# Fitting a nanobody to a cyclic nucleotide-binding domain

A surface that mixes oily side chains, acidic groups and exposed backbone sets a binder a tricky chemical problem. Covering the oily parts sheds water favorably, but any polar group buried along the way needs a new partner. Our target, a cyclic nucleotide-binding domain-containing protein from Rotaria sp. Silwood1, offers such a surface, formed by helices, strands and an N-terminal loop.

The target sequence: MFSPNRRSYGFRQITFNSDRYIITQEEQVNFFFIITSGQVVVSKKSSPDQEVVLKILGEGDYFGALPIFFNIPSHVALKARDQVTCMMMDRQTFQGMVAPEIKSIERITQAYYEFIHSVEK

The starting nanobody, 116 residues long: EVQLVESGGGQVETGGSLRLSCQASGSTPLIWRMAWFRQRPGKEREFVATILIVNDSTTYGSSVKGRFTISRDNAKSTVYLQMNSLKPEDTAVYYCYARTIFSSSWGQGTQVTVSS

Every structure and binding effect here is inferred by computation, not observed in an experiment. Numbering runs sequentially along each chain and follows no antibody scheme. In each round, a script mutates the best design so far, the parent sequence, and the variant is compared with it.

## CDR3 and the target's helices

Round 1 makes Phe102Tyr in the binder's CDR3 loop, where the phenylalanine rests against target Glu101 and Ile108. The mutation is predicted to impair binding. The variant cannot be placed reliably on the target, so its contacts are unknown. Tyrosine adds only a hydroxyl, which may be an awkward fit among these helices.

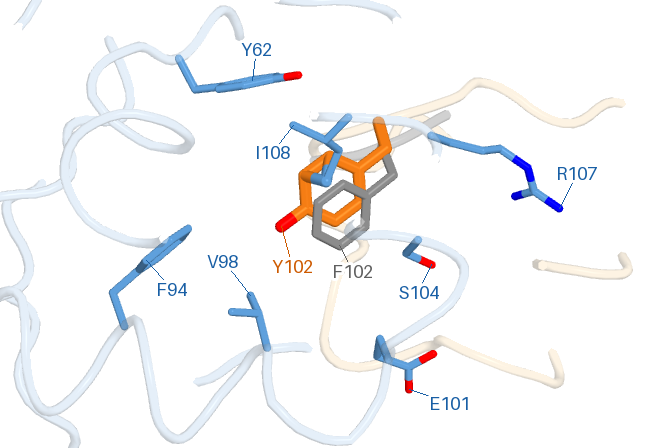
Phe102Tyr near target Tyr62, Glu101 and Ile108, with the old side chain gray, the new one orange and target residues blue. The close-ups each come from a single predicted structure, whose polar contacts are dashed; a bond that most other predictions lack is treated as absent in the text.

## CDR1 and CDR2, from the N-terminus to the strands

Round 2 tries Pro29Val/Ile53Tyr/Asp56Asn. In CDR1, Pro29 grazes target Met1 and Ser3, while in CDR2, Ile53 leans on target Phe2 and Asp56 has no lasting partner. Predicted binding is reduced, and no dependable pose emerges. A tyrosine might crowd target Phe2, but the three effects cannot be separated.

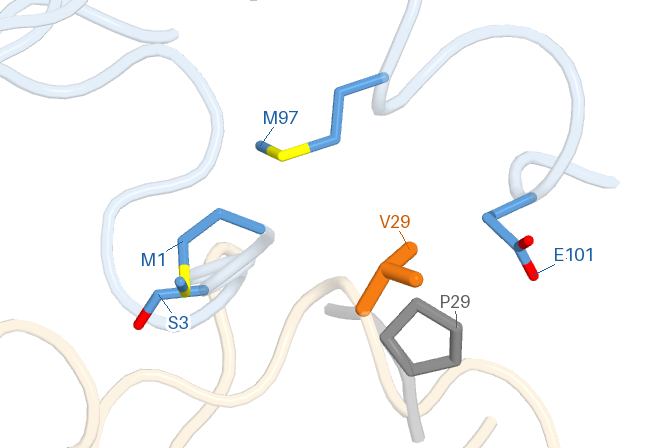
Pro29Val with target Met1, Ser3, Met97 and Glu101.

Round 3 brings Trp32Tyr/Ser57Lys/Thr100Ala. The binder's Trp32 lies against target Phe11, Phe32, Ile34 and Tyr62, its Ser57 hydrogen-bonds to target Glu59, and its Thr100 just brushes target Tyr62. This variant is a better predicted binder and becomes the parent sequence.

The new Tyr32 keeps target Ile34 and Tyr62 and adds a hydrogen bond to the target's Gly60 backbone. Lys57 forms a salt bridge with target Glu59 and reaches the backbone of target Thr36, while Ala100 stays marginal. The new polar pairings plausibly outweigh the smaller ring's lost packing, though no mutation can take sole credit.

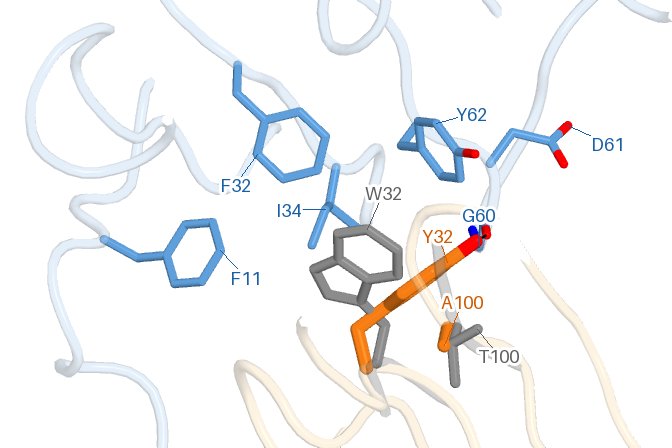
Trp32Tyr and Thr100Ala with target Phe11, Phe32, Ile34, Gly60 and Tyr62.

Round 4 tests Pro29Tyr alone, replacing a proline that now sits against target Val98 and Glu101. It is predicted to improve binding and is carried forward. The tyrosine hydrogen-bonds to target Glu101, and binder Thr28 and Asn74 pick up bonds to the backbone of the target's N-terminus. Proline has no hydrogen-bond donor and restricts the backbone, so the gain may reflect both a partner for the acid and a resettled loop.

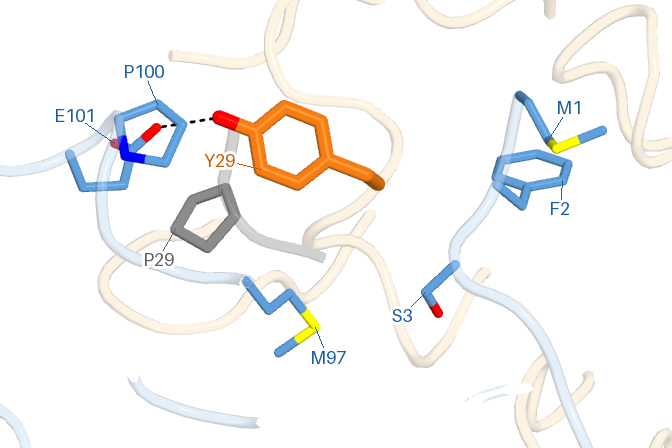
Pro29Tyr with target Met1, Ser3, Met97 and Glu101, the old binder laid onto the new pose.

## The acidic edge and the helical pocket

Round 5 combines Lys57His/Phe102Thr. The lysine holds target Glu59 and Thr36. The phenylalanine now nestles among target Ala65, Leu66, Phe69, Val98 and Ile108, with its backbone bonded to target Tyr62 and Arg107. Predicted binding is sharply reduced, leaving the pose uncertain. Histidine is shorter than lysine and mostly neutral, and threonine is probably too small for the oily pocket, so both could contribute.

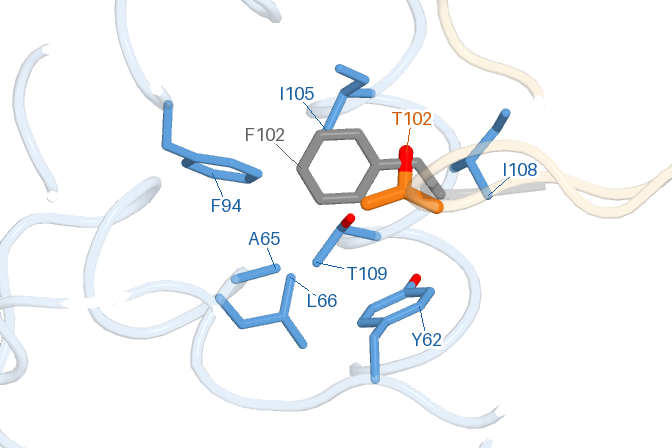
Phe102Thr with target Tyr62, Ala65, Leu66 and Ile108.

In round 6, Asn55Asp/Lys57Asp changes an asparagine that skims target Thr36 and the lysine paired with target Glu59. The variant is expected to be a weaker binder. Asp55 remains peripheral, but Asp57 puts a negative charge close to target Glu59, likely turning attraction into repulsion.

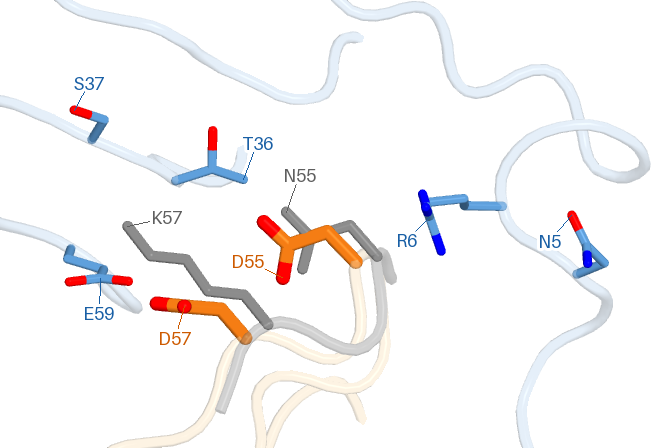
Lys57Asp and Asn55Asp with target Arg6, Thr36 and Glu59.

Round 7 is Arg33His/Val54Gln/Phe102Ile. Binder Arg33 has only glancing contact with target Glu59 and Gly60, Val54 covers target Phe11, Ile34 and Met87, and Phe102 occupies the helical pocket. The result is a much poorer predicted binder with no trustworthy pose. Glutamine brings a polar amide to a greasy patch, and isoleucine lacks the ring's broad face, so either could be costly.

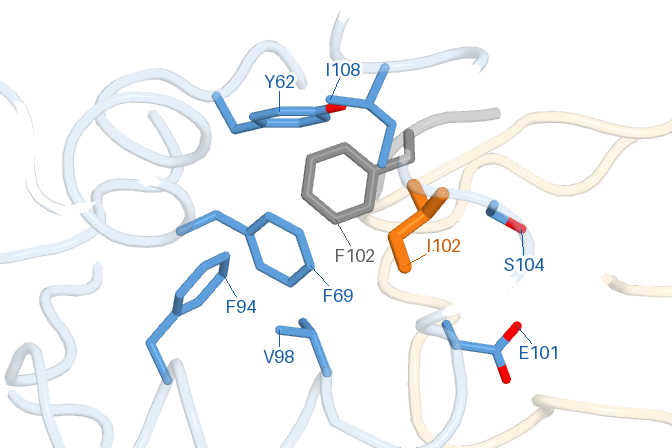
Phe102Ile with target Tyr62, Phe69, Val98 and Ile108.

## The strand surface and its neighbors

Round 8 introduces Tyr32Arg/Val54Glu/Ser103Val. The tyrosine meets target Ile34, Gly60 and Tyr62, the valine shares target Ile34, and the serine lightly touches target Arg107. Together they are predicted to impair binding severely. There is no reliable pose to inspect, but two charges on a largely nonpolar surface would be expensive to strip of water.

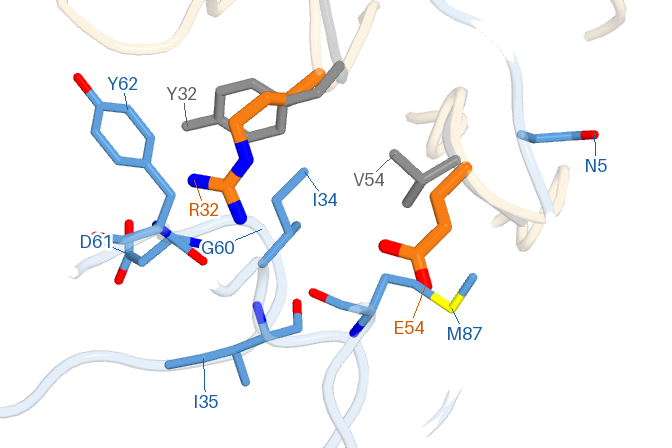
Tyr32Arg and Val54Glu with target Ile34, Gly60, Tyr62 and Met87, the variant laid onto the earlier design's pose.

Round 9 makes Val54Ile/Lys57Asn/Phe102Thr, altering the binder's contacts with the target's Ile34 patch, Glu59 and helical pocket, respectively. Predicted binding is greatly reduced, and the placement is again unclear. Isoleucine preserves valine's chemistry, so the lost charge and lost ring are the likelier causes, though extra bulk may matter too.

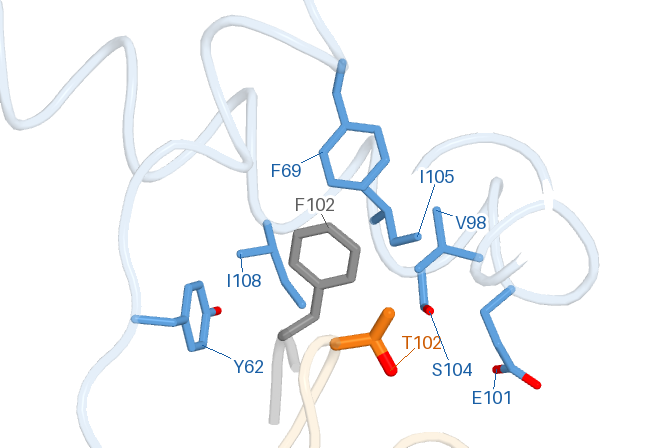
Phe102Thr with target Tyr62, Phe69, Val98 and Ile105.

## Around the target's N-terminus

Round 10 pairs Thr28Val/Asn55Asp. The threonine hydrogen-bonds to the backbone of target Met1, and the asparagine is at the fringe, by target Thr36. This variant is a poorer predicted binder. Val28 still contacts target Met1 but has no hydroxyl to bond with, and Asp55 only grazes target Arg6 and Thr36. The missing bond is a reasonable explanation, although Asp55 was also present in round 6 and cannot be cleared.

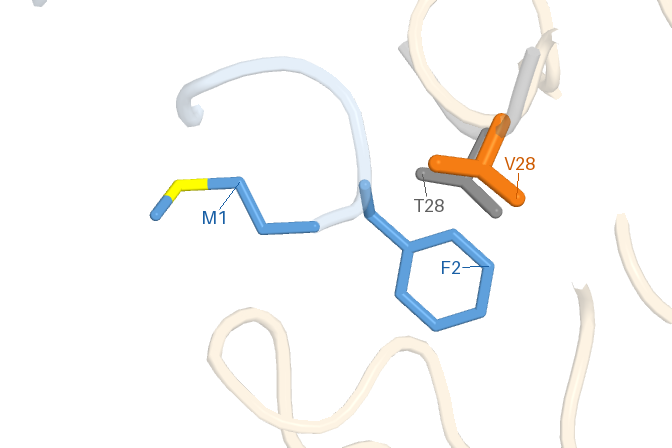
Thr28Val with target Met1 and Phe2.

Round 11 tries Ile31Thr/Ile53Val. Binder Ile31 presses on target Phe2, while Ile53 now only brushes target Phe2, Ser3 and Asn5. Predicted binding is essentially unchanged, and the parent sequence stays. Both new residues lie against target Phe2, and Thr31 makes a backbone bond with target Ser3, but binder Asn74 loses its backbone pairing with Phe2. The gains and losses may cancel.

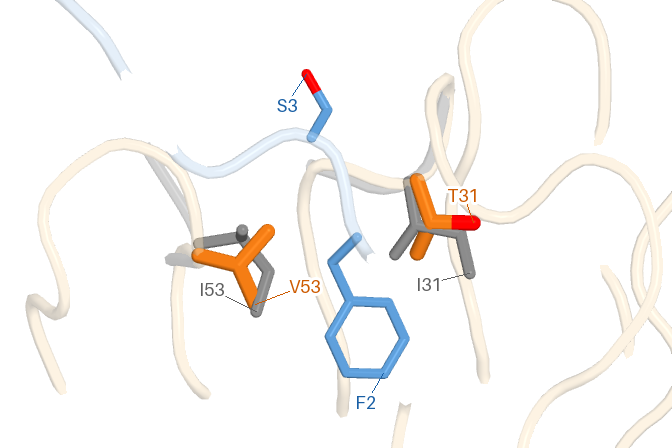
Ile31Thr and Ile53Val with target Phe2 and Ser3.

## Across the three loops

Round 12 makes Ser27Tyr/Tyr32Thr/Ile101Arg. The serine hydrogen-bonds to target Glu101, the tyrosine covers target Ile34 and Tyr62, and the isoleucine sits against target Phe32 and Phe94. The variant is expected to be a far weaker binder, and its pose is unresolved. Removing a ring, pushing a charge into an oily site and enlarging a small polar contact could each do harm.

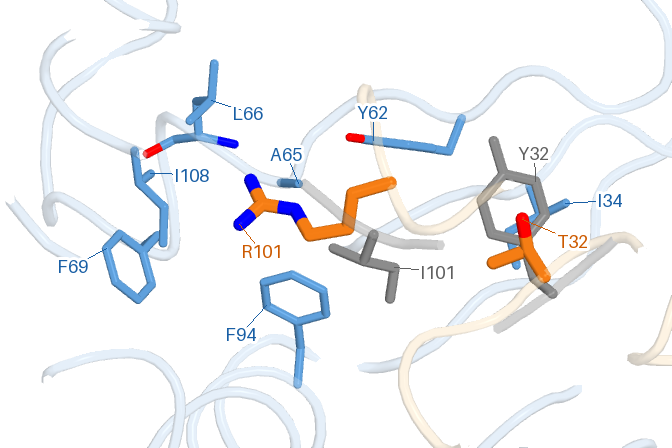
Ile101Arg and Tyr32Thr with target Ile34, Tyr62 and Phe94, the variant laid onto the earlier design's pose.

Round 13 tests Arg33Asn/Ile53Val. Both old residues are loosely engaged, the arginine with target Glu59 and Gly60 and the isoleucine with the target's N-terminus. Predicted binding is improved, making this the new parent sequence. Asn33 has no persistent target contact, Val53 settles against target Phe2, and binder Arg99 gains a hydrogen bond to the target's Gly60 backbone.

Removing one arginine may give the other room. Val53 also appeared in round 11 without a net gain, but beside a different mutation, so the credit remains open.

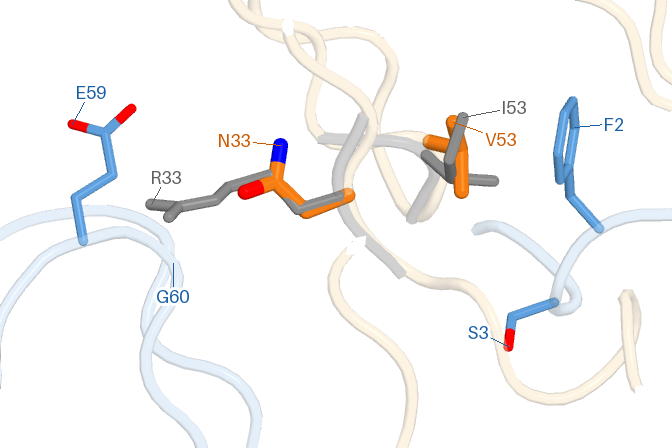
Ile53Val and Arg33Asn with target Phe2, Ser3, Glu59 and Gly60.

Round 14 brings Ile31Leu/Asn55Ser/Arg99Leu. The isoleucine contacts target Phe2 and bonds to target Ser3 through its backbone, and the asparagine skims target Asn5, Thr36 and Met87. The arginine binds target Gly60 and forms a salt bridge with target Asp61. The set is predicted to impair binding badly, with no credible pose. Leucine can make neither of arginine's polar interactions, which makes Arg99Leu the leading suspect.

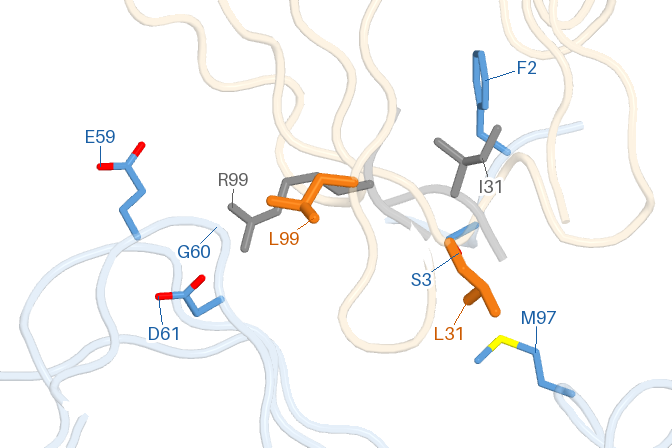
Arg99Leu and Ile31Leu with target Phe2, Ser3, Gly60 and Asp61, the variant laid onto the earlier design's pose.

Round 15 swaps two rings with Tyr29His/Phe102Tyr. Binder Tyr29 hydrogen-bonds to target Met1, Ser3 and Glu101, while Phe102 lies among target Ala65, Leu66, Phe69, Val98 and Ile105. The pair gives a poorer predicted binder.

His29 bonds to the target's Met97 backbone but no longer to Glu101 or Met1. Tyr102 finds the backbone of target Ala65 while losing Phe69 and Val98. Together with round 1, this suggests that the pocket prefers a plain phenyl ring even when a hydroxyl can find a partner.

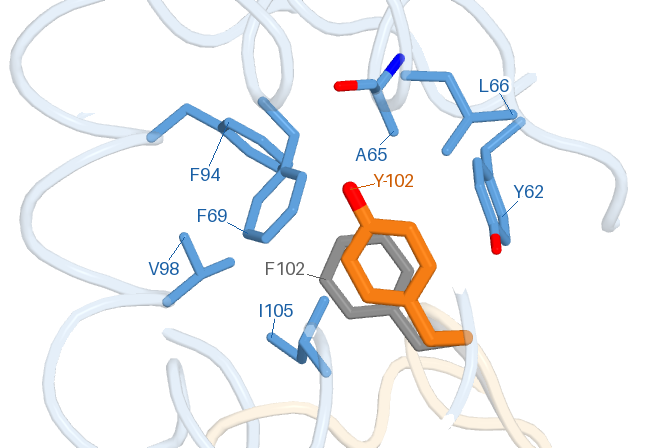
Phe102Tyr with target Ala65, Leu66, Phe69, Val98 and Ile105.

## The CDR2 edge and the CDR1 contacts

Round 16 isolates Lys57Asp, replacing the lysine that links target Thr36 and Glu59. Predicted binding is reduced. The aspartate makes only faint contact with Thr36, and binder Leu52 also loses touch with Glu59. A short acid apparently cannot stand in for a long cation here, which could account for round 6 without involving Asp55.

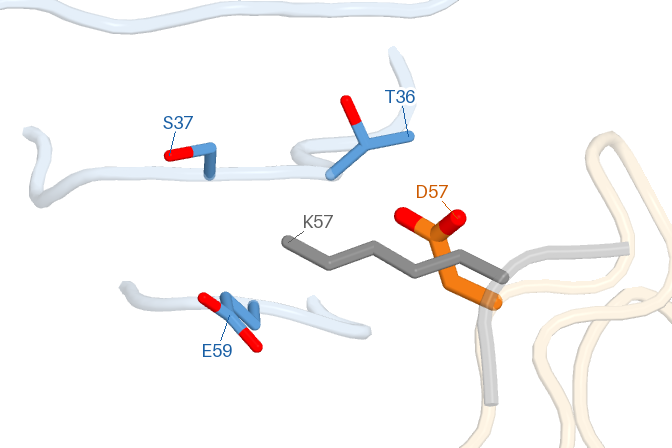
Lys57Asp with target Thr36, Ser37 and Glu59.

Round 17 applies Thr28Ser/Ile31Thr/Tyr32Arg, at binder residues that engage target Met1, target Phe2 and Ser3, and target Ile34, Gly60 and Tyr62, respectively. The variant is expected to be a much weaker binder and cannot be positioned with confidence. Serine keeps a hydroxyl and Thr31 was tolerated in round 11, so suspicion falls on Arg32, shared with round 8.

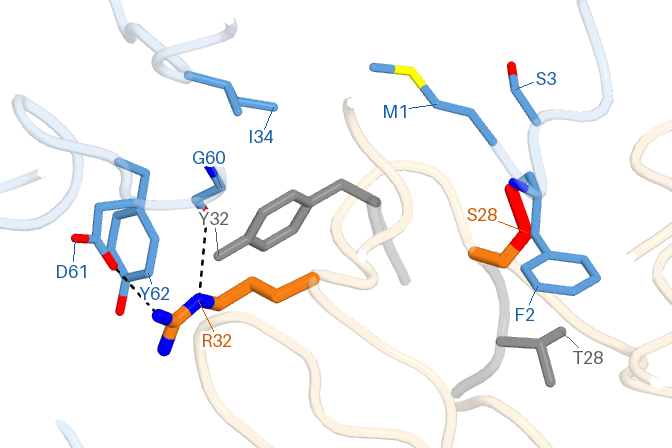
Tyr32Arg and Thr28Ser with target Met1, Ile34, Gly60 and Tyr62.

Round 18 makes Ile31Gln/Thr59Val. The isoleucine lies against target Phe2, and the binder's Thr59 hardly reaches target Glu59. Predicted binding is steeply reduced, with no settled pose. A long polar glutamine may suit the Phe2 contact less than compact, branched isoleucine or threonine, although the valine's effect is not isolated.

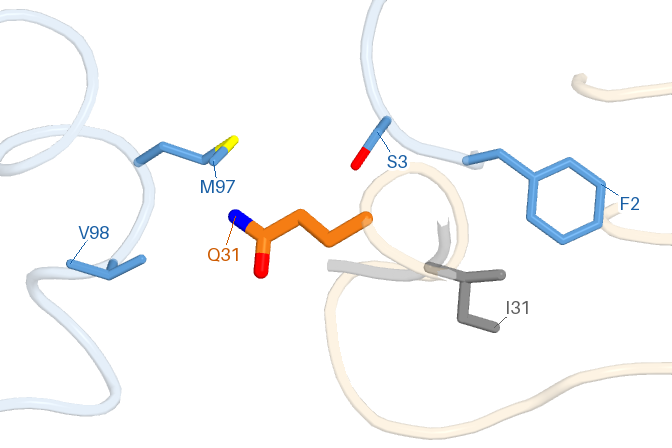
Ile31Gln with target Phe2, Ser3, Met97 and Val98, the variant laid onto the earlier design's pose.

## What this target wants

The best design comes from round 13 and carries Pro29Tyr/Trp32Tyr/Arg33Asn/Ile53Val/Ser57Lys/Thr100Ala. It is a far better predicted binder than the start, and its interface is modelled with confidence.

Its sequence: EVQLVESGGGQVETGGSLRLSCQASGSTYLIYNMAWFRQRPGKEREFVATILVVNDKTTYGSSVKGRFTISRDNAKSTVYLQMNSLKPEDTAVYYCYARAIFSSSWGQGTQVTVSS

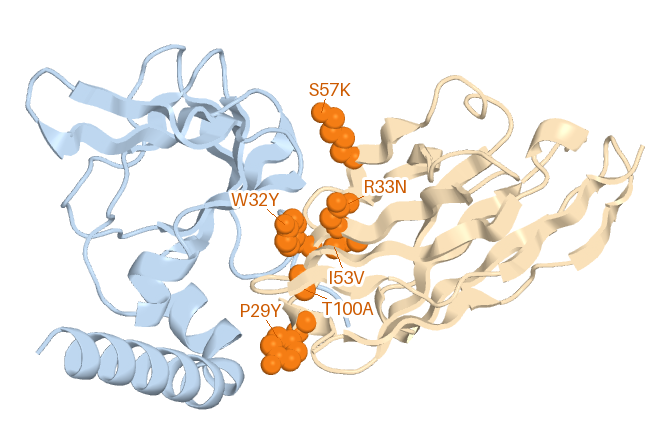
The whole final complex, with the target pale blue, the binder pale orange and side chains that differ from the start as orange spheres.

The predictions favor nonpolar side chains on three parts of the target. The helical pocket takes binder Phe102, with Ile101 alongside. The strand surface around target Ile34 takes Tyr32 and Val54. Target Phe2 is surrounded by binder Ile31, Met34, Val53 and nearby framework residues.

Around these patches, the predictions favor specific polar partners: binder Lys57 for target Glu59, Arg99 for target Asp61 and Gly60, Ser27 and Tyr29 for target Glu101, and the Thr28 hydroxyl for the target's Met1 backbone.

The clearest things to avoid, each tested alone, are an acid at binder position 57 and a tyrosine at 102. Combined mutations also argue, less directly, against shrinking Phe102, putting charges at binder positions 32, 54 or 101, and giving up Arg99.